Sequence changes in a minibinder against a RusA family endodeoxyribonuclease

The target was a RusA family crossover junction endodeoxyribonuclease from Pyramidobacter piscolens.

Target sequence: MKKNMKSDKPELLSAVSIDALPPSVNHAYCRSRRGTFKTAEAKAWQERAAYELFRARTRQEPYADKVEVRIGMFKRDRRERDLDNLMKLAMDAIQDSGVIRDDRQIYSIVAEKAVGCGRDCLTIEVRTMEQRSDDHADLR

Starting binder: MSEDERIDRLFDAMANRFPGIPKNETMRRFFARGVKEYKSLPPEEAAKALARDFPAITDLEAALRLIREYL

Here is the predicted structure of the unmutated complex.
Amino acid sequence: MKKNMKSDKPELLSAVSIDALPPSVNHAYCRSRRGTFKTAEAKAWQERAAYELFRARTRQEPYADKVEVRIGMFKRDRRERDLDNLMKLAMDAIQDSGVIRDDRQIYSIVAEKAVGCGRDCLTIEVRTMEQRSDDHADLR
Amino acid sequence: MSEDERIDRLFDAMANRFPGIPKNETMRRFFARGVKEYKSLPPEEAAKALARDFPAITDLEAALRLIREYL
Repeated sequence: MKKNMKSDKPELLSAVSIDALPPSVNHAYCRSRRGTFKTAEAKAWQERAAYELFRARTRQEPYADKVEVRIGMFKRDRRERDLDNLMKLAMDAIQDSGVIRDDRQIYSIVAEKAVGCGRDCLTIEVRTMEQRSDDHADLR
Repeated sequence: MSEDERIDRLFDAMANRFPGIPKNETMRRFFARGVKEYKSLPPEEAAKALARDFPAITDLEAALRLIREYL
């Protein structure tokens, strides 16, 4: 009988590599009299990412428990770019994708960047955060 | 009833039958785009193409019945 408590790898729920970076802060949001809104470019990127994450799901229905997210930003040139906007657009895409039910399920997010990579790319991986009952049995 | 209204009703029925399809504007837009792209195909082929686009459609016969009912 397989012991699920000693599986050291979180289960992959979805993973994508999108050959475009989300737009920069100056191109992802615009301000109006009513507040801040996503630009058409940012919305298009988010929708594409959501759809690709949806198609790459490993489960038929949204996962209901805690997940961890890993994001890799790869820049074609050596110019630096902040990660902050990228994280929000990626989290919105994950929620729209149906990989999870709600972005409040994201308990860990790790984002890394690299420059001078020869192409622009964003990777997103969503994995379970499995609770090990053996750990709880040791805690009395 | 307009084509867009029929496609919207089909999307709702499809997402109700296949709850793995998120009911949001993103999925609605991609679904409608697929239906319009595949409307020149026989309904059996359109159902297969939509199931490739939407892997949550796990029962082609059920999808075909919905396509025939709403379109």

No binder was made or assayed; all structures and binding effects are computed predictions.

Round 1. P22I and N24K changed a binder loop in which P22 rested against target F54 and G98, and N24 hydrogen-bonded to the backbone of target D96. Under these changes, predicted affinity fell sharply. No reliable bound structure emerged. Losing either proline's rigidity or asparagine's hydrogen bond could have been responsible.

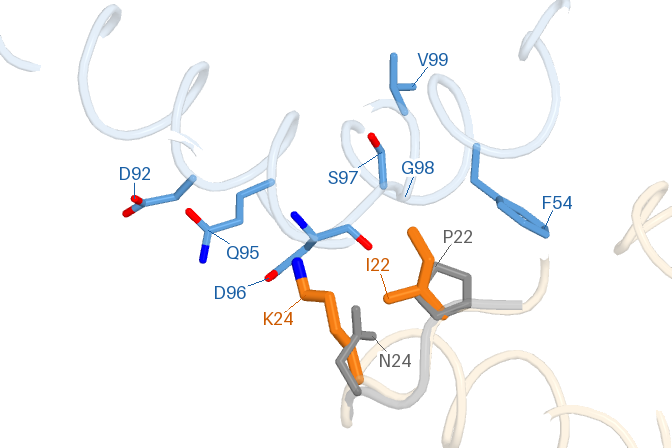
P22I and N24K overlaid on the earlier pose near target F54, D96 and G98, with old side chains gray, new ones orange and target residues blue. Only one of the repeated predictions is pictured each time, with dashes for its possible hydrogen bonds; the description keeps to bonds found in a majority of the models.

Round 2. P19D replaced a loop proline that grazed target E61. The predicted effect on binding was a large reduction. The complex could not be modelled confidently. Aspartate may have repelled E61 or loosened the loop.

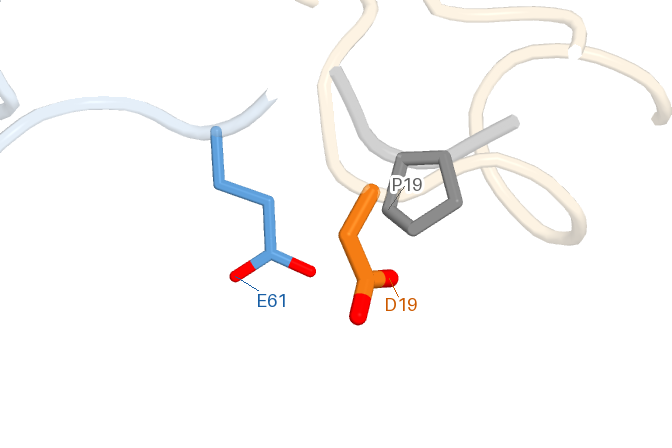
P19D beside target E61.

Round 3. T58N changed a loop residue in marginal contact with target Q60. With it, binding was expected to be comparable, and the running best was retained. Asparagine touched Q60 just as lightly, suggesting that either small polar side chain suited this edge.

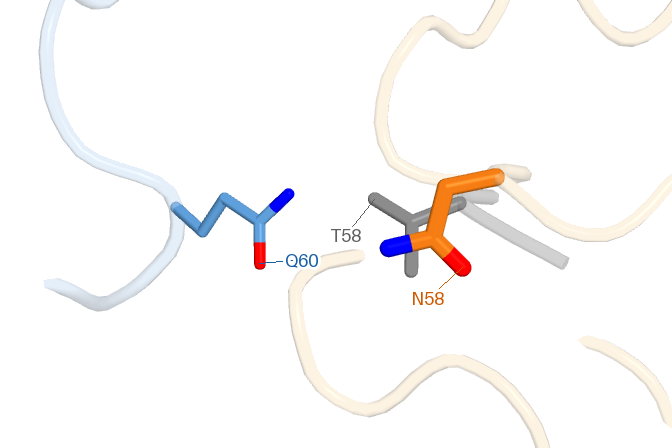
T58N beside target Q60.

Round 4. L41M changed a loop residue with no stable target contact. Under L41M, predicted affinity held steady, and the change was not kept. Methionine also stayed clear of the target, consistent with a conservative swap outside the interface.

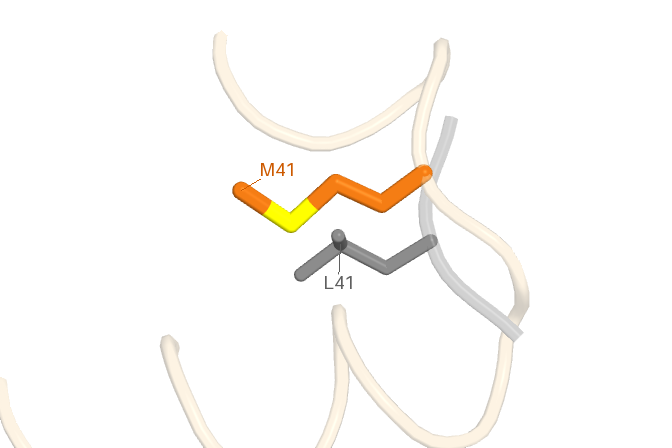
L41M, with no target residue close enough to be drawn.

Round 5. A56P replaced a loop alanine lying against target F54. The predicted effect was an improvement, and the variant became the running best. Proline kept the same contact. Its ring restricts the backbone and may have held the loop in a shape suited to that aromatic side chain.

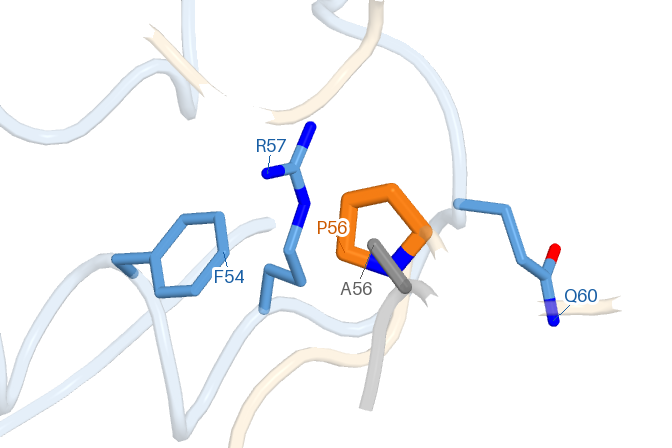
A56P with target F54, R57 and Q60.

Round 6. T26F replaced a helix 2 threonine that sat against target E47. With this change, binding was predicted to be much poorer. No dependable pose was found, possibly because the phenyl ring was too bulky for the space beside E47.

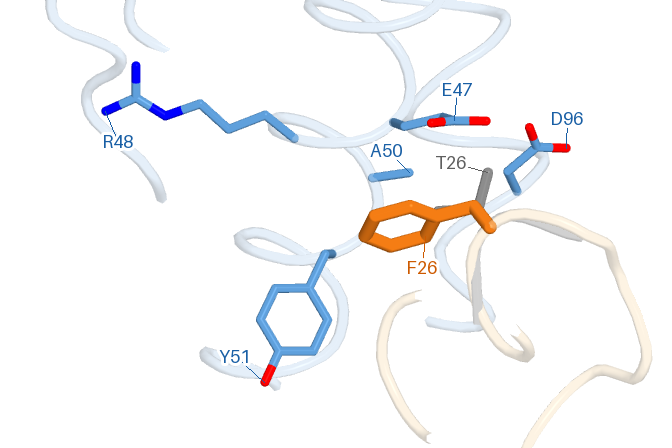
T26F overlaid on the earlier pose near target E47, Y51 and D96.

Round 7. P22S changed the proline contacting target F54 and G98. Under P22S, modelled affinity dropped steeply. The binder had no well-defined placement. Serine offers less nonpolar surface and more backbone freedom, so both packing and loop shape may have suffered.

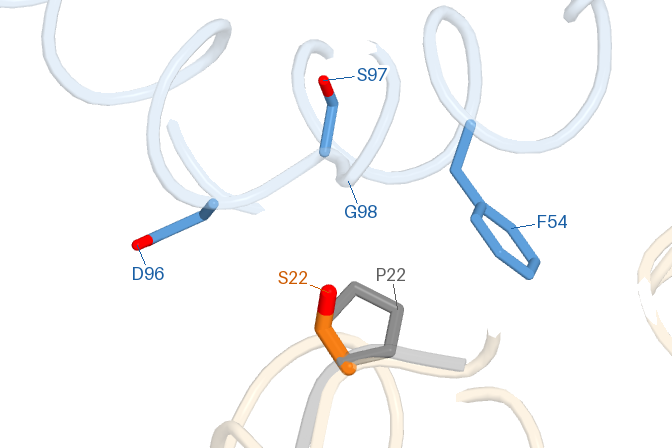
P22S overlaid on the earlier pose near target F54 and G98.

Round 8. F30Y added a hydroxyl to a helix 2 ring that lay against target E47 and Y51. Judged against the running best, the predicted effect was an improvement, and F30Y was carried forward with A56P. Tyrosine kept both contacts. A polar tip may suit the charged surroundings of E47, although no new hydrogen bond appeared to explain the gain.

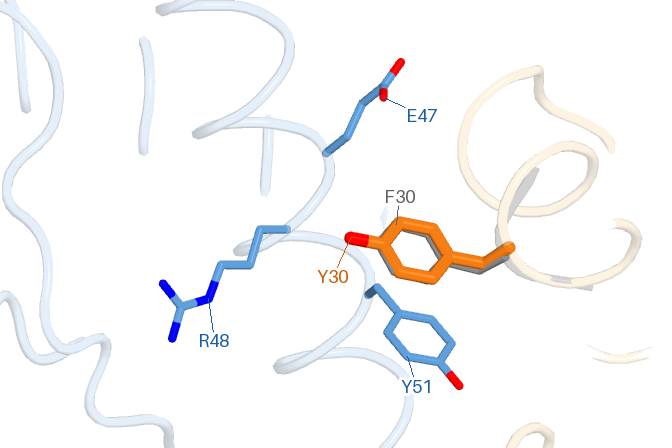
F30Y with target E47, R48 and Y51.

Round 9. F54M and P56N changed the loop after helix 3, where binder F54 touched target Y51 and F54, and binder P56 touched target F54. With both, binding was expected to be far poorer. M54 reached only target F54, while N56 hydrogen-bonded to target R57 and the Q60 backbone. Binder T26 gained packing and a hydrogen bond with target D96, but binder M27, Y30 and D53 lost contacts with target S97, E47 and Y51, respectively. The new polar bonds apparently could not compensate for the lost contacts.

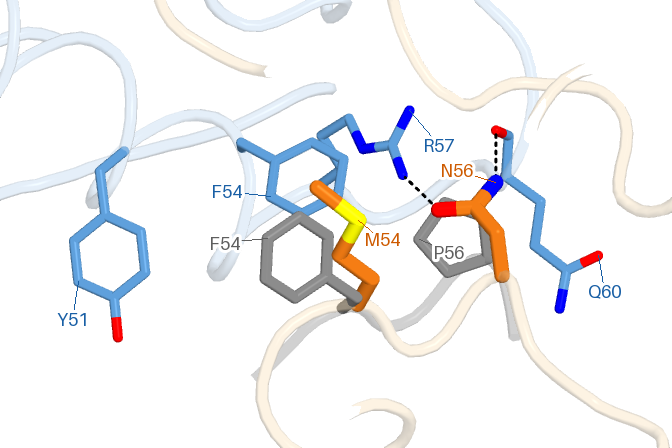
F54M and P56N with target Y51, F54, R57 and Q60.

Round 10. R52F replaced a helix 3 arginine that brushed target R55, and F54Y altered the binder ring contacting target Y51 and F54. Under the pair, predicted affinity declined greatly. F52 lay against target R55 and bonded to it through the backbone, while binder P55 lost its contact there. Binder T26 again bonded to target D96. Y54 kept target F54 but lost Y51, a plausible cost, though neither change was tried alone.

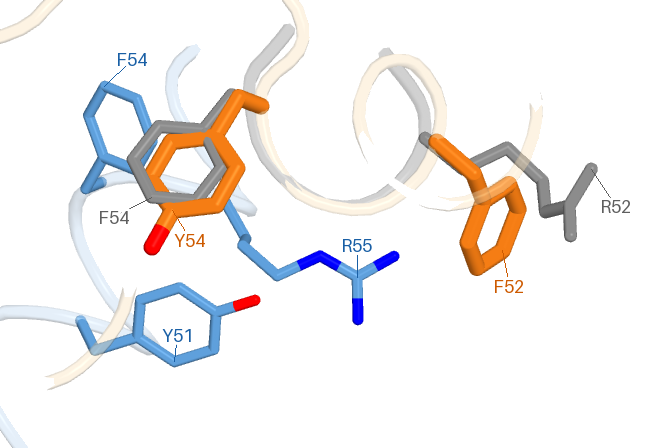
R52F and F54Y with target Y51, F54 and R55.

Round 11. N24D replaced the asparagine bonded to the target D96 backbone, and Y30E replaced the ring against target E47 and Y51. Their computed effect on binding was a large reduction. No credible pose remained. Both put negative charge near acidic target residues, and Y30E also removed aromatic packing, so either could have been at fault.

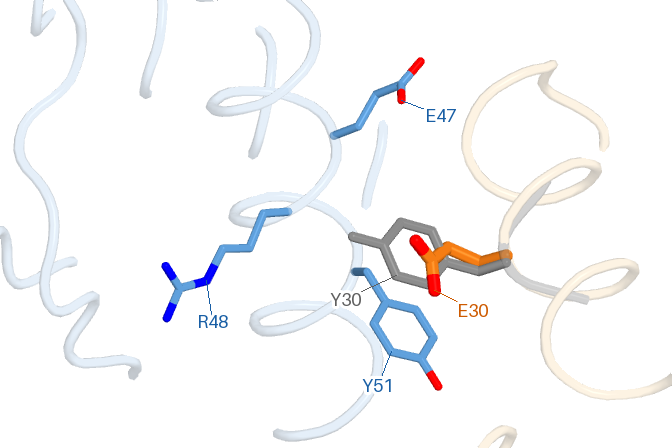
Y30E overlaid on the earlier pose near target E47, R48 and Y51.

Round 12. F54M alone replaced the binder ring touching target Y51 and F54. With it, binding was predicted to be poorer. Methionine kept only target F54. The gains and losses elsewhere in round 9 recurred, and binder M27 additionally reached target A50. F54M was thus enough to cause those shifts, perhaps because a flexible chain could not span both target rings. The larger loss in round 9 suggested a further cost from P56N.

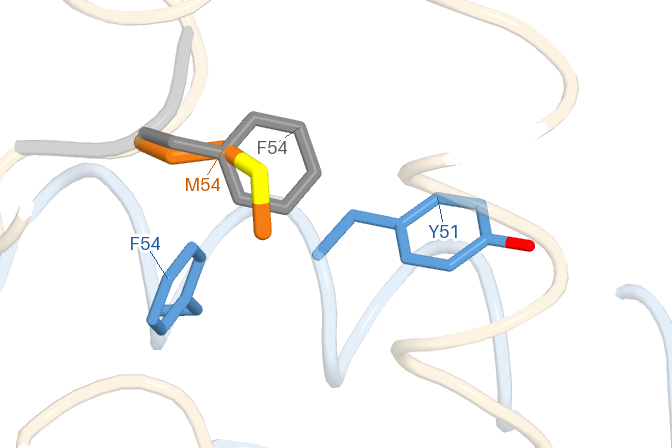
F54M with target Y51 and F54.

Round 13. P22M replaced the proline that, in the running best, rested on target F54. Under P22M, predicted affinity fell severely. The binding arrangement became uncertain. Methionine is also nonpolar, so proline's compact shape or rigidity probably mattered more than hydrophobicity alone.

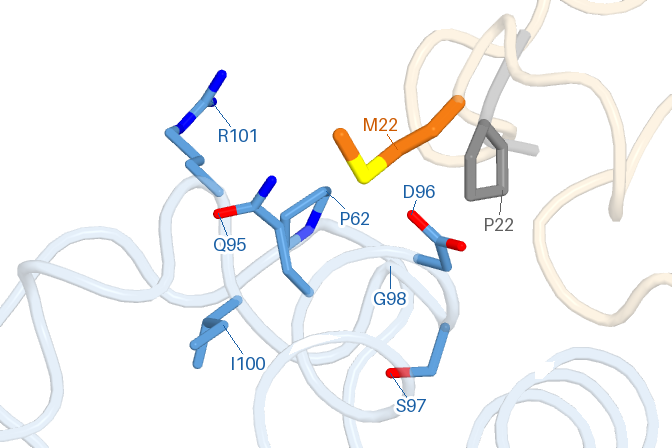
P22M near target D96, S97, G98 and R101.

Round 14. P22N changed the same proline against target F54. The modelled effect on binding was a reduction. N22 exchanged that contact for a hydrogen bond to the target D96 backbone. Binder D53 lost its backbone bond to target Y51 but formed a salt bridge with target R55, and binder P56 reached target R57. The bond to D96 may explain why asparagine fared better than serine or methionine, without matching proline.

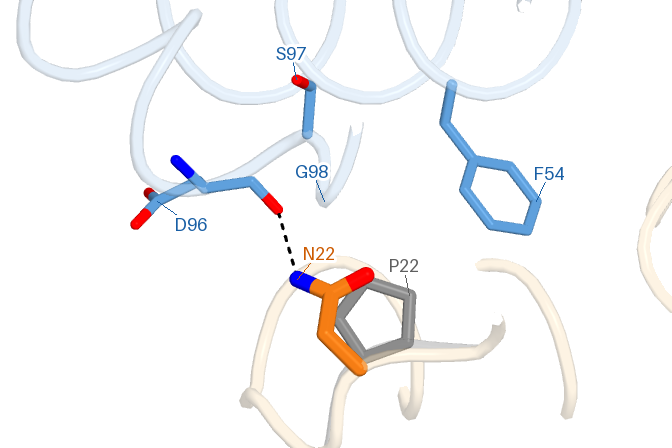
P22N with target F54, D96, S97 and G98.

Round 15. M27V and R29Y changed helix 2, where M27 contacted target Y51, F54 and S97, and R29 formed a salt bridge with target E47. With both, binding was expected to be much poorer. The model gave no trustworthy complex. Valine may have been too short to reach the target rings, and tyrosine could not supply the charge pair; their contributions were not separated.

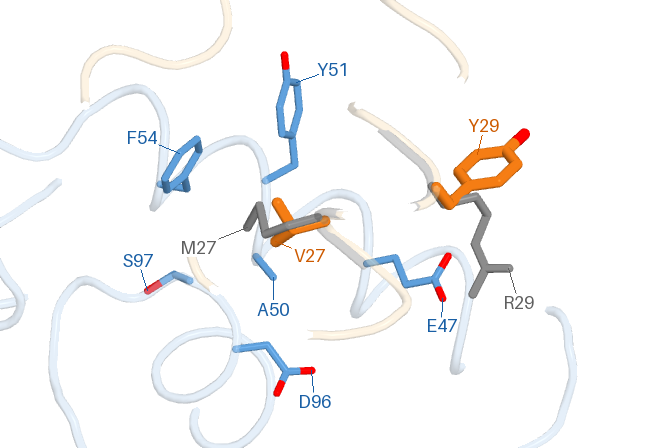
M27V and R29Y overlaid on the earlier pose near target E47, Y51, F54 and S97.

Round 16. D53W replaced a helix 3 aspartate whose backbone hydrogen-bonded to target Y51. Under D53W, predicted affinity went down. The backbone bond survived and binder T26 bonded to target D96, but binder F54 lost contact with target Y51. The large indole may have displaced its neighbor, and it removed a negative charge near target R55.

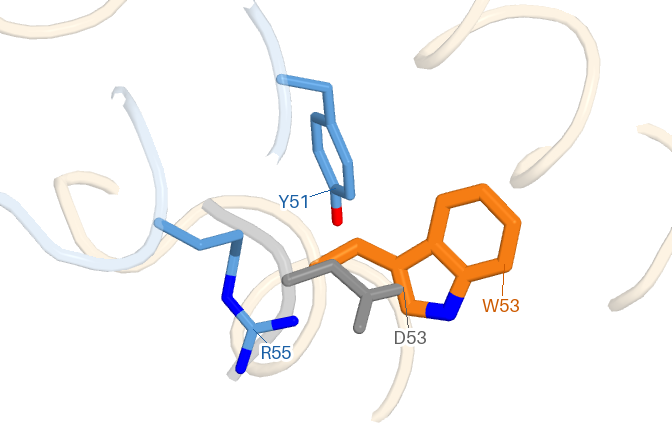
D53W with target Y51 and R55.

Round 17. N16D changed a helix 1 residue with no lasting target contact, and M27I replaced the methionine touching target Y51, F54 and S97. The predicted effect was an improvement, and both were kept. D16 made no stable contact, while I27 retained both target rings but lost S97. Binder D53 gained a salt bridge with target R55, and binder P56 and T58 settled against target R57 and Q60, respectively. Isoleucine may have fitted the rings more snugly, but the gain could not be assigned to either change.

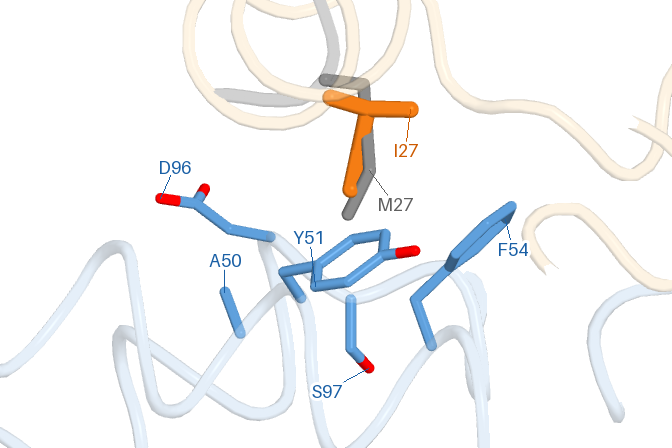
M27I with target A50, Y51, F54, D96 and S97.

The best design overall carried N16D, M27I, F30Y and A56P. It had a confidently modelled interface and was predicted to bind far better than the starting binder.

Final binder: MSEDERIDRLFDAMADRFPGIPKNETIRRYFARGVKEYKSLPPEEAAKALARDFPPITDLEAALRLIREYL

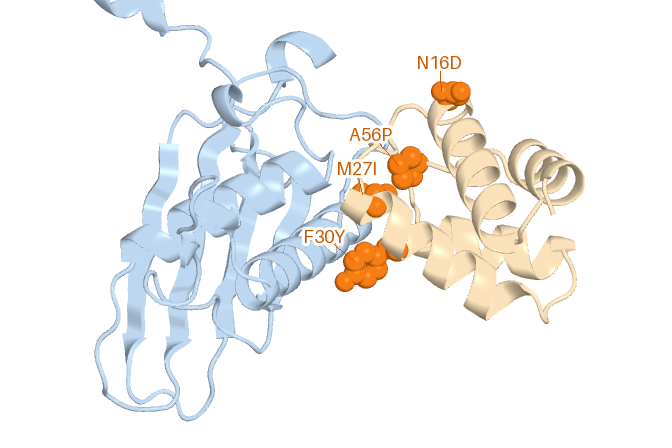
The final complex, with the target pale blue, the binder pale orange and side chains that differ from the start as orange spheres.

Overall, the predictions favored a binder that covered target Y51 and F54 with closely fitting nonpolar groups. These were phenylalanine at binder position 54 and isoleucine or methionine at 27, touching both rings, tyrosine at 30 against Y51, and prolines at 22, 55 and 56 against F54. Around this core, the favored design kept a small threonine at 26 and a positive arginine at 29 for target E47, and aspartate at 53 for target R55. Binder N24 hydrogen-bonded to the target D96 backbone, and the backbones of binder G20 and D53 bonded to target R57 and Y51. N24 and R29 were changed only alongside other residues, so their individual importance remained uncertain.

The predictions disfavored replacing the prolines at binder positions 19 and 22, adding bulky rings at 26 or 53, and placing acidic side chains near target E47, E61 or D96. Extra hydrogen bonds did not rescue any variant in which binder position 54 lost contact with target Y51.